The binder in this study, a nanobody, covers a patch of a dynein light chain from an unclassified Amoebophrya where a strand runs beside a helix. The strand offers backbone groups for hydrogen bonding, the helix mixes hydrophobic and acidic side chains, and several lysines lie nearby, toward the N-terminus.

The target sequence is: MTDPEKKYLKAVIKNQEMPVNMIEDILDTSVKIMQECRTERDIADRLKKHVDAAYTPSWNVIVGKTFGSYITHETKRYVQFNIAHMSFLVWKCG

The starting nanobody is: QVQLQESGGGLVQAGDSLRLSCAASGRTSDLQLVGWFRQAPGKEREFVAGILLNTGLTHYADFVKGRFTISRDNVKNTVYLQMNSLKPEDTAVYYCAAAESVISLSSRNYYDYWGQGTQVTVSS

The two are predicted to dock like this:
Amino acid sequence: MTDPEKKYLKAVIKNQEMPVNMIEDILDTSVKIMQECRTERDIADRLKKHVDAAYTPSWNVIVGKTFGSYITHETKRYVQFNIAHMSFLVWKCG
Amino acid sequence: QVQLQESGGGLVQAGDSLRLSCAASGRTSDLQLVGWFRQAPGKEREFVAGILLNTGLTHYADFVKGRFTISRDNVKNTVYLQMNSLKPEDTAVYYCAAAESVISLSSRNYYDYWGQGTQVTVSS
């Protein structure tokens, strides 16, 4: 079953090393942020502020339609996911 | 467009094991998440376990405490719930559920498709 609003909010986890409750918080927060923000930069800024506050700095966030990445992350502090056609990479290092 | 069929329920004694199966059919290629929920009489439906079909990441409710294991067979489009050390309080109708979107593994509101349920009864 599919409805138009759910289709635009499809979330897919692409790769991860992170506790499930933290993944769920990040995904839920990202969906809400996308409903309020219009640019990738604003989405990344708001998401970074959330994770820095909730899980201790310093987090890094990339948001975009397509990008390559090769990063180093702290243990259990890495997730890569898509919401609709937007790609997210969230990790902590430092 | 996705149908889920649970099987494997029944009447068992405390301490016994059961293995539930959830076979998915229809347009299954977009499914990302399968979960098991349960509902005892007079209670709300509650999360038991979930699995991401692409990565195999699993999540369990706290009451499981290592007694249940969720697993997948992507070739057969089937997800299993192995239930060990069953207790009378595990008595419930167990539902298989599936989602095309993975925002929460444990929140029933994010699951799109539901099976009809299979009864598990654990006598003392």

All structures and binding effects here are model predictions, so experiments might show something different. Residues are numbered sequentially along each chain, not by an antibody scheme. Each candidate is built from the running best and compared with it.

The first candidate combines L52Y in CDR2 with Y110F in CDR3. L52 rests against the target's I13, while Y110 only grazes its D28. Predicted affinity falls sharply, and the starting design stays. No reliable binding pose emerges. Tyrosine may be too bulky for the leucine's place, but the two mutations cannot be judged separately.

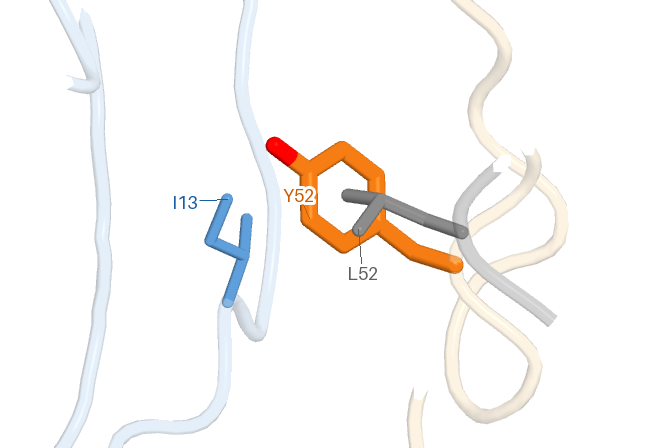
L52Y beside target I13, with the old side chain in gray, the new one in orange and target residues in blue. The close-ups each come from a single predicted structure, whose polar contacts are dashed; the discussion ignores those that don't recur across predictions.

H59I replaces a CDR2 histidine that leans on V20 of the target helix. It is predicted to be strongly deleterious, and the nanobody can no longer be placed with confidence. A branched side chain may fit poorly where the flat ring lies, even with a hydrophobic partner.

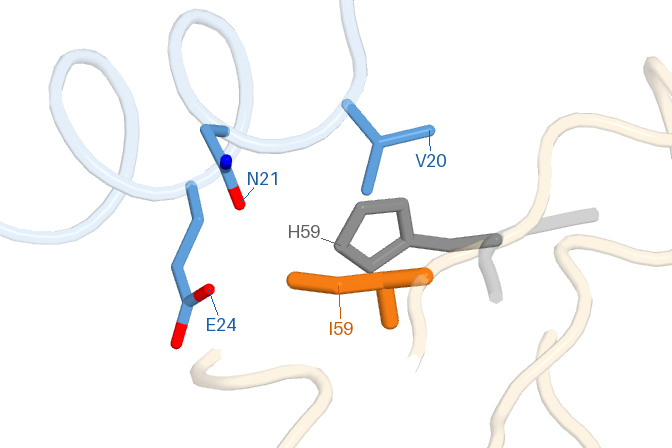
H59I near target V20, N21 and E24.

E100D shortens a CDR3 acid that skims the target's K10 and A11. The mutation is predicted to be neutral and is not kept. Aspartate makes the same marginal contacts, so there is probably little to gain or lose in this pose.

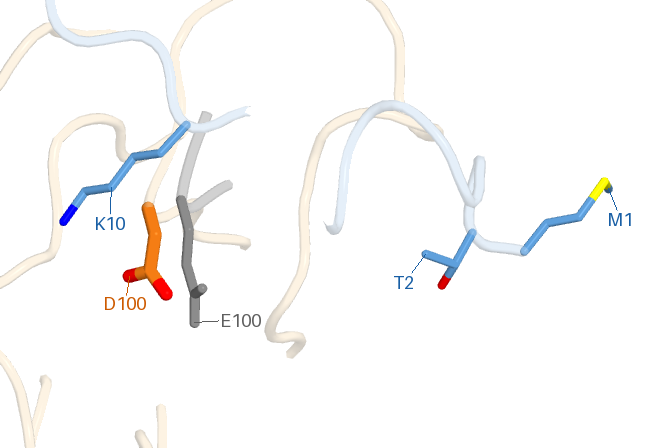
E100D with target M1, T2 and K10.

V102Y and L105F enlarge two CDR3 residues. V102 forms a backbone-to-backbone hydrogen bond with the target's A11 and touches its I13; L105 covers target V20 and bonds through its backbone to E24. The pair is expected to enhance affinity greatly and becomes the running best.

Y102 keeps the valine's contacts, reaches target E24 and L27, and hydrogen-bonds to E24, while F105 does what the leucine did. The pose shifts: the binder's Q32 gains hydrogen bonds to the target backbone at A11 and I13, and its S101 loses one to L9. A tyrosine spanning strand and helix plausibly explains the gain, though this candidate alone cannot divide the credit.

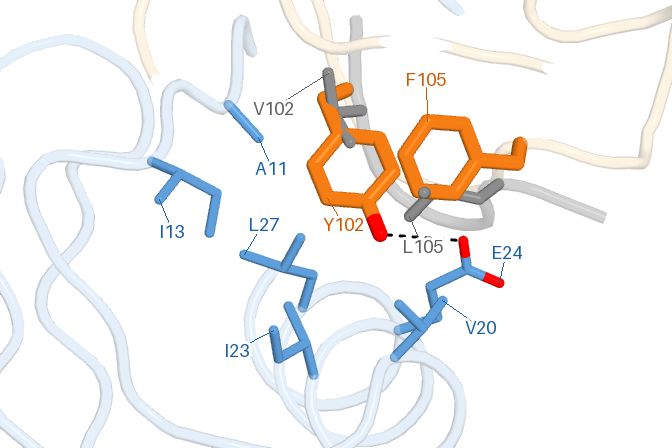
V102Y and L105F among target A11, I13, V20, E24 and L27.

H59M and Y102M put methionine in place of the histidine on target V20 and the tyrosine on target I13, E24 and L27. This candidate underperforms in silico and is set aside. M59 still meets V20, but M102 retains only the strand contacts, and the binder's Q32 and S104 lose hydrogen bonds. The lost reach to the helix is a likely cause, although H59M may contribute.

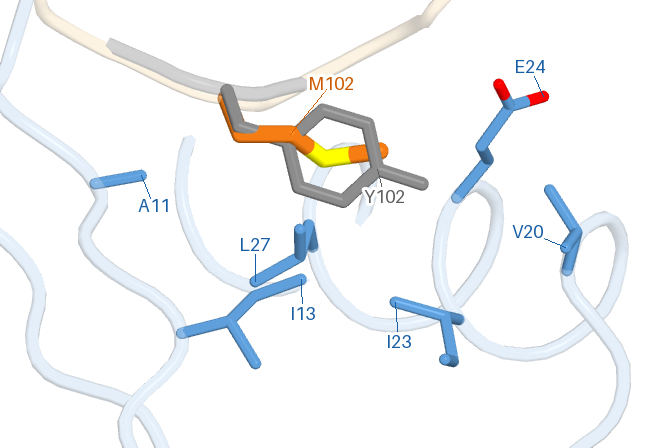
Y102M facing target A11, I13, E24 and L27.

D30A removes a CDR1 acid that forms a salt bridge with the target's K10 in the starting design but hardly reaches it in the running best. Predicted affinity is essentially unchanged, and D30 stays. Alanine also just brushes K10, suggesting that this charge now matters little.

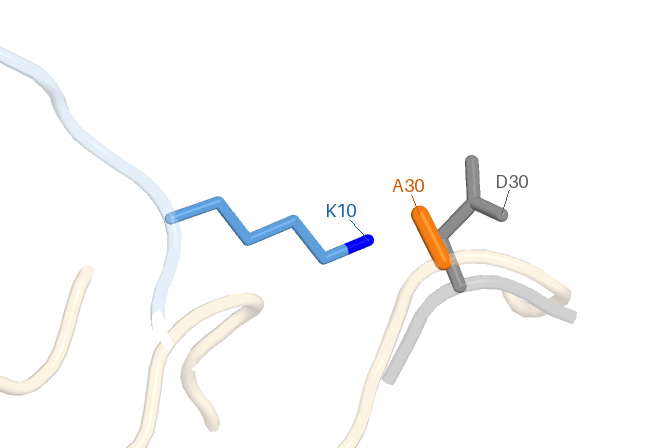
D30A next to target K10.

S101T adds a methyl group to a CDR3 serine that lies against the target's K10 and hydrogen-bonds to the backbone of A11. The mutation is predicted to diminish binding. Threonine keeps the hydrogen bond but loses the K10 packing, and the binder's Q32 loses its bond to target I13. The site seems too snug for a branch.

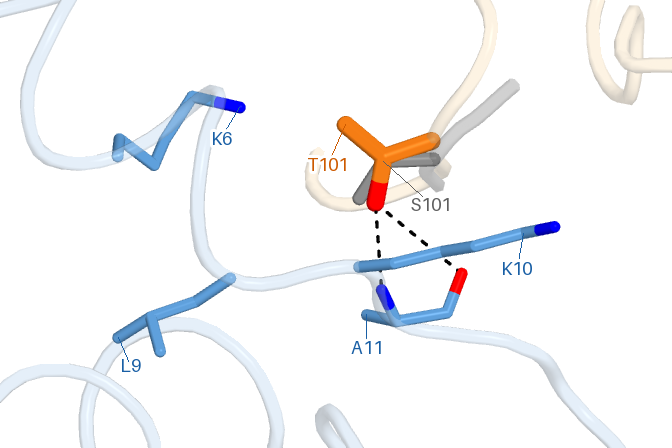
S101T alongside target K6, L9, K10 and A11.

S104H replaces a CDR3 serine that hydrogen-bonds to the target's E24. Predicted affinity rises, and the mutation joins the running best. Histidine preserves that bond and also lays its ring against E24, so it probably adds contact area while still giving the acid a polar partner.

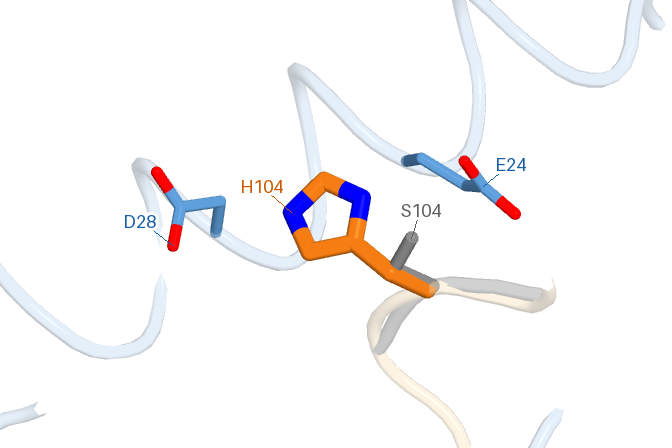
S104H with target E24 and D28.

I103G and D112K come together in CDR3. I103 nestles against the target's A11, L27 and D28, and D112 forms a salt bridge with its K7. The pair is expected to reduce affinity severely. Glycine scarcely meets the helix, and K112 finds no lasting partner. Both stripping a hydrophobic side chain and putting a positive charge near a lysine could be costly, in unknown proportions.

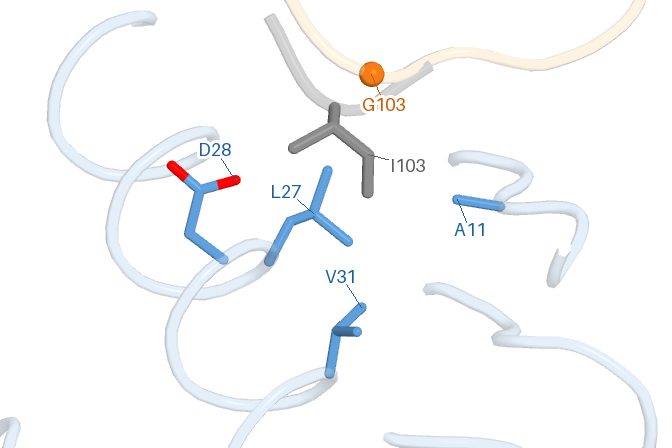
I103G opposite target A11, L27, D28 and V31.

T58V and F105I both lie near the target's V20, which T58 in CDR2 grazes and F105 covers. The candidate underperforms in silico. V58 remains peripheral, while I105 keeps its backbone bond to target E24 but no longer packs against V20. The binder's T55 gains a hydrogen bond to target Q16, and its D112 loses the bridge to K7. Isoleucine's shape may suit V20 less well than leucine's or phenylalanine's, though its effect is not isolated.

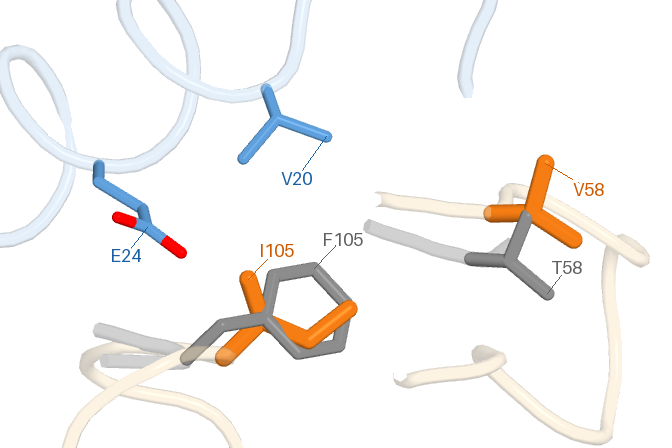
F105I and T58V around target V20 and E24.

E100D returns, now with Y102R. In the running best, E100 forms a salt bridge with the target's K10, and Y102 spans strand and helix. Predicted affinity drops steeply. D100 loses the bridge, and R102 abandons the tyrosine's site for target K7 and a salt bridge with D28. The pose shifts, and the binder's Q32 loses its bond to target I13. New charge pairs apparently do not make up for the contacts given up.

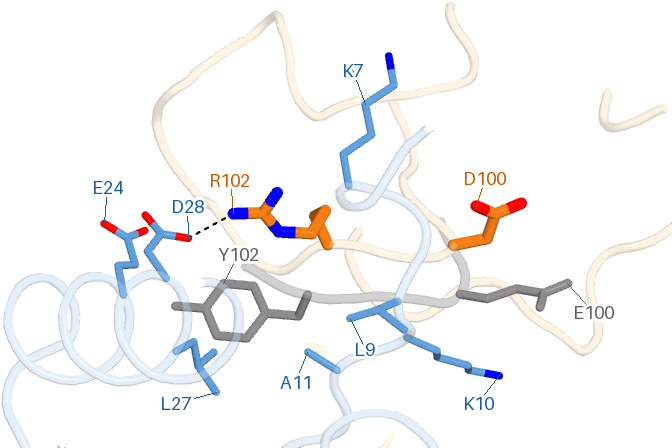
Y102R and E100D amid target K7, K10, E24, L27 and D28.

Y102V on its own restores the original valine where tyrosine touches the target's I13, E24 and L27. It is predicted to be strongly deleterious. Valine holds on to target A11 and I13 but falls short of the helix, and the binder's Q32 and H104 lose hydrogen bonds. This reversal isolates the tyrosine and suggests that it supplies much of the earlier paired gain.

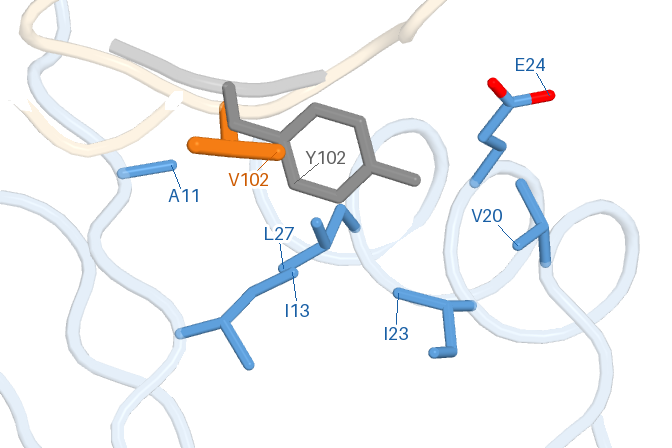
Y102V with target A11, I13, E24 and L27.

Y102I swaps the same strand-to-helix tyrosine for a side chain one carbon larger than valine. Predicted affinity again falls sharply. Isoleucine makes only the valine's contacts, and the same neighboring hydrogen bonds disappear. Hydrophobicity alone seems insufficient without the ring's reach and polar tip.

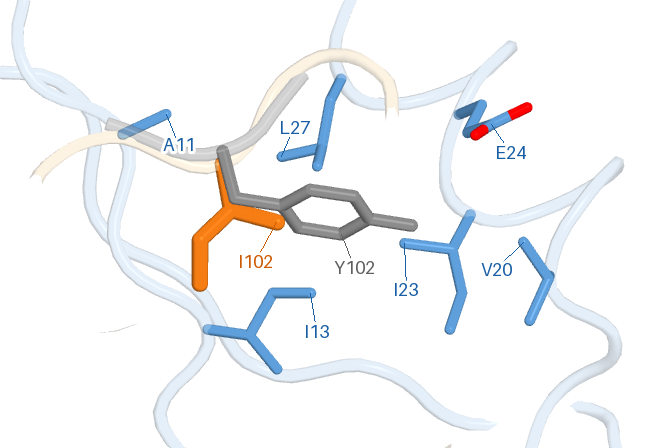
Y102I beside target A11, I13, E24 and L27.

E100Y and Y102K replace the acid paired with target K10 and the tyrosine bonded to target A11 and E24. The candidate underperforms by a wide margin in silico. In a shifted pose, Y100 lies on the target's E5 and K10, while K102 touches its Y8 and pairs with D28. The binder's R27 and D30 gain salt bridges, but hydrogen bonds to the strand are lost. As with arginine, the positive charge may draw position 102 out of its site, although both candidates also alter position 100.

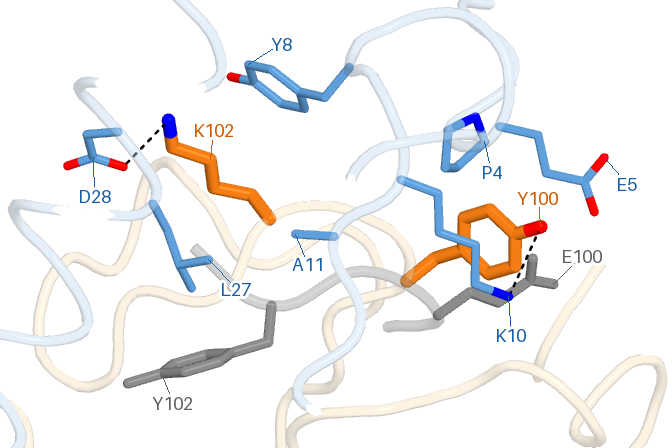
Y102K and E100Y among target E5, Y8, K10 and D28.

F105Y adds a hydroxyl to the ring that covers the target's V20. It is expected to reduce affinity greatly. With no dependable pose, there are no contacts to explain the result. One possibility is that the hydroxyl lacks room or a hydrogen-bonding partner.

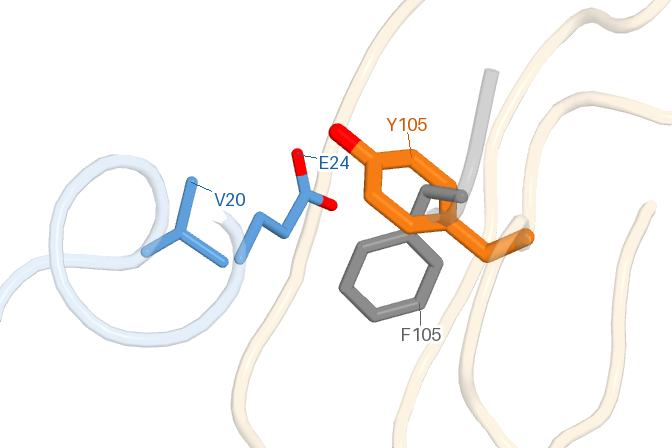
F105Y near target V20 and E24.

D30E lengthens the CDR1 acid that hovers at the edge of the target's K10. It is predicted to be neutral and is not carried forward. Glutamate does form a salt bridge with K10, but the cost of shedding water and ordering flexible side chains may cancel the attraction.

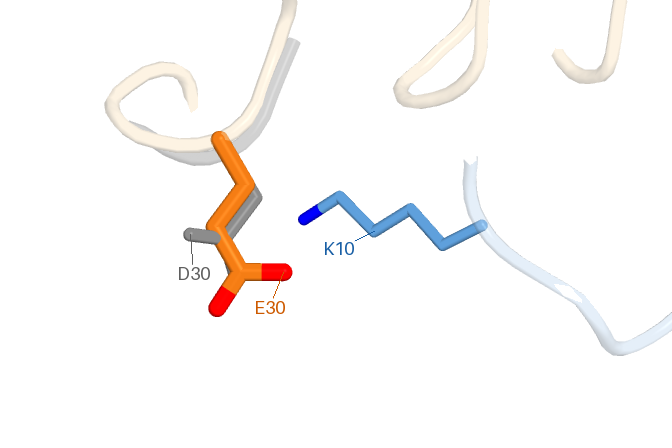
D30E facing target K10.

S101I puts a branched, nonpolar residue in place of the serine that touches target K10 and bonds to A11. It is predicted to diminish binding severely. Isoleucine contacts the target's K7 and K10 but cannot make the serine's hydrogen bond, and the binder's Y102 and Q32 lose bonds to the strand backbone. Together with threonine, this suggests that both small size and a hydroxyl matter here.

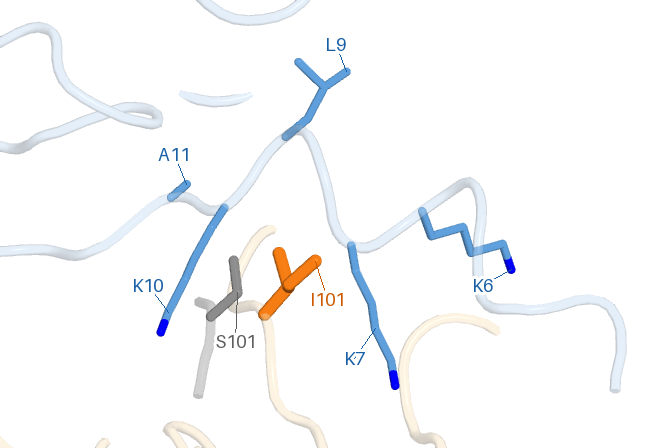
S101I alongside target K7, K10 and A11.

I103F enlarges the residue lying against the target's A11, L27 and D28. The mutation is predicted to boost binding and is kept. Phenylalanine retains A11 and L27, gives up D28 and reaches target K6 and V31, while the binder's T55 settles against I13. The ring probably fills this largely nonpolar space more fully, which also fits the poor showing of the glycine-bearing candidate.

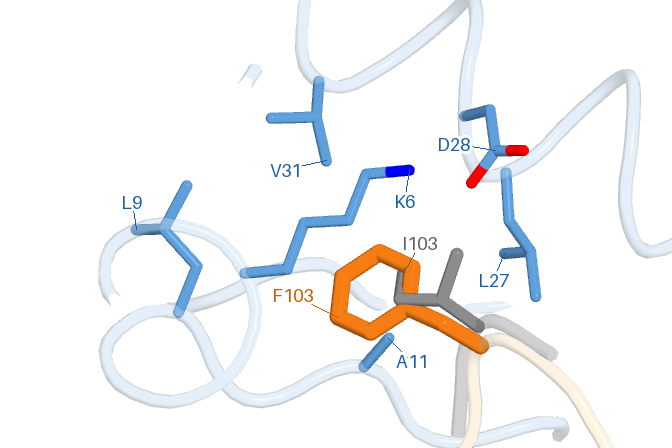
I103F among target K6, A11, L27, D28 and V31.

The best design overall carries V102Y, I103F, S104H and L105F, all in CDR3. It far outperforms the starting nanobody in silico, and its interface is predicted with confidence.

Its sequence is: QVQLQESGGGLVQAGDSLRLSCAASGRTSDLQLVGWFRQAPGKEREFVAGILLNTGLTHYADFVKGRFTISRDNVKNTVYLQMNSLKPEDTAVYYCAAAESYFHFSSRNYYDYWGQGTQVTVSS

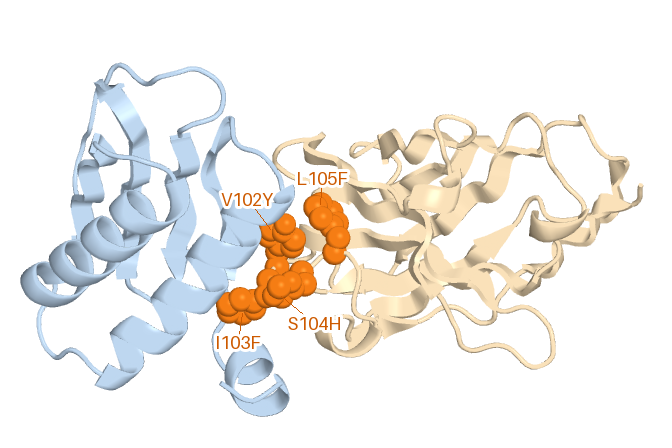
The final complex, with the target in pale blue, the binder in pale orange and the side chains of V102Y, I103F, S104H and L105F as orange spheres.

Against this target, the predictions favor a binder that hydrogen-bonds along the strand backbone while laying rings against the helix. Binder positions 101 to 105 form the core. Position 101 prefers a small serine bonded to target A11, and 102 a tyrosine that links target I13 with E24 and L27. Position 103 favors a large hydrophobic ring toward target L27 and V31, and 104 a histidine that both packs and bonds with the acids E24 and D28. Position 105 suits a nonpolar cover for target V20, such as phenylalanine, though its advantage over leucine is not tested alone.

Around this core, the favored design keeps Q32 and N54 bonded to the strand, L52 on target I13 and H59 on V20, while binder position 30 tolerates both substitutions tried. The predictions argue against branching at 59 or 101, aliphatic or positively charged residues at 102, and a hydroxyl on the ring at 105. Glycine at 103, isoleucine at 105 and lysine at 112 are suspect too, but appear only in pairs. Above all, the predictions do not reward new peripheral salt bridges that come at the expense of the central packing and backbone hydrogen bonds.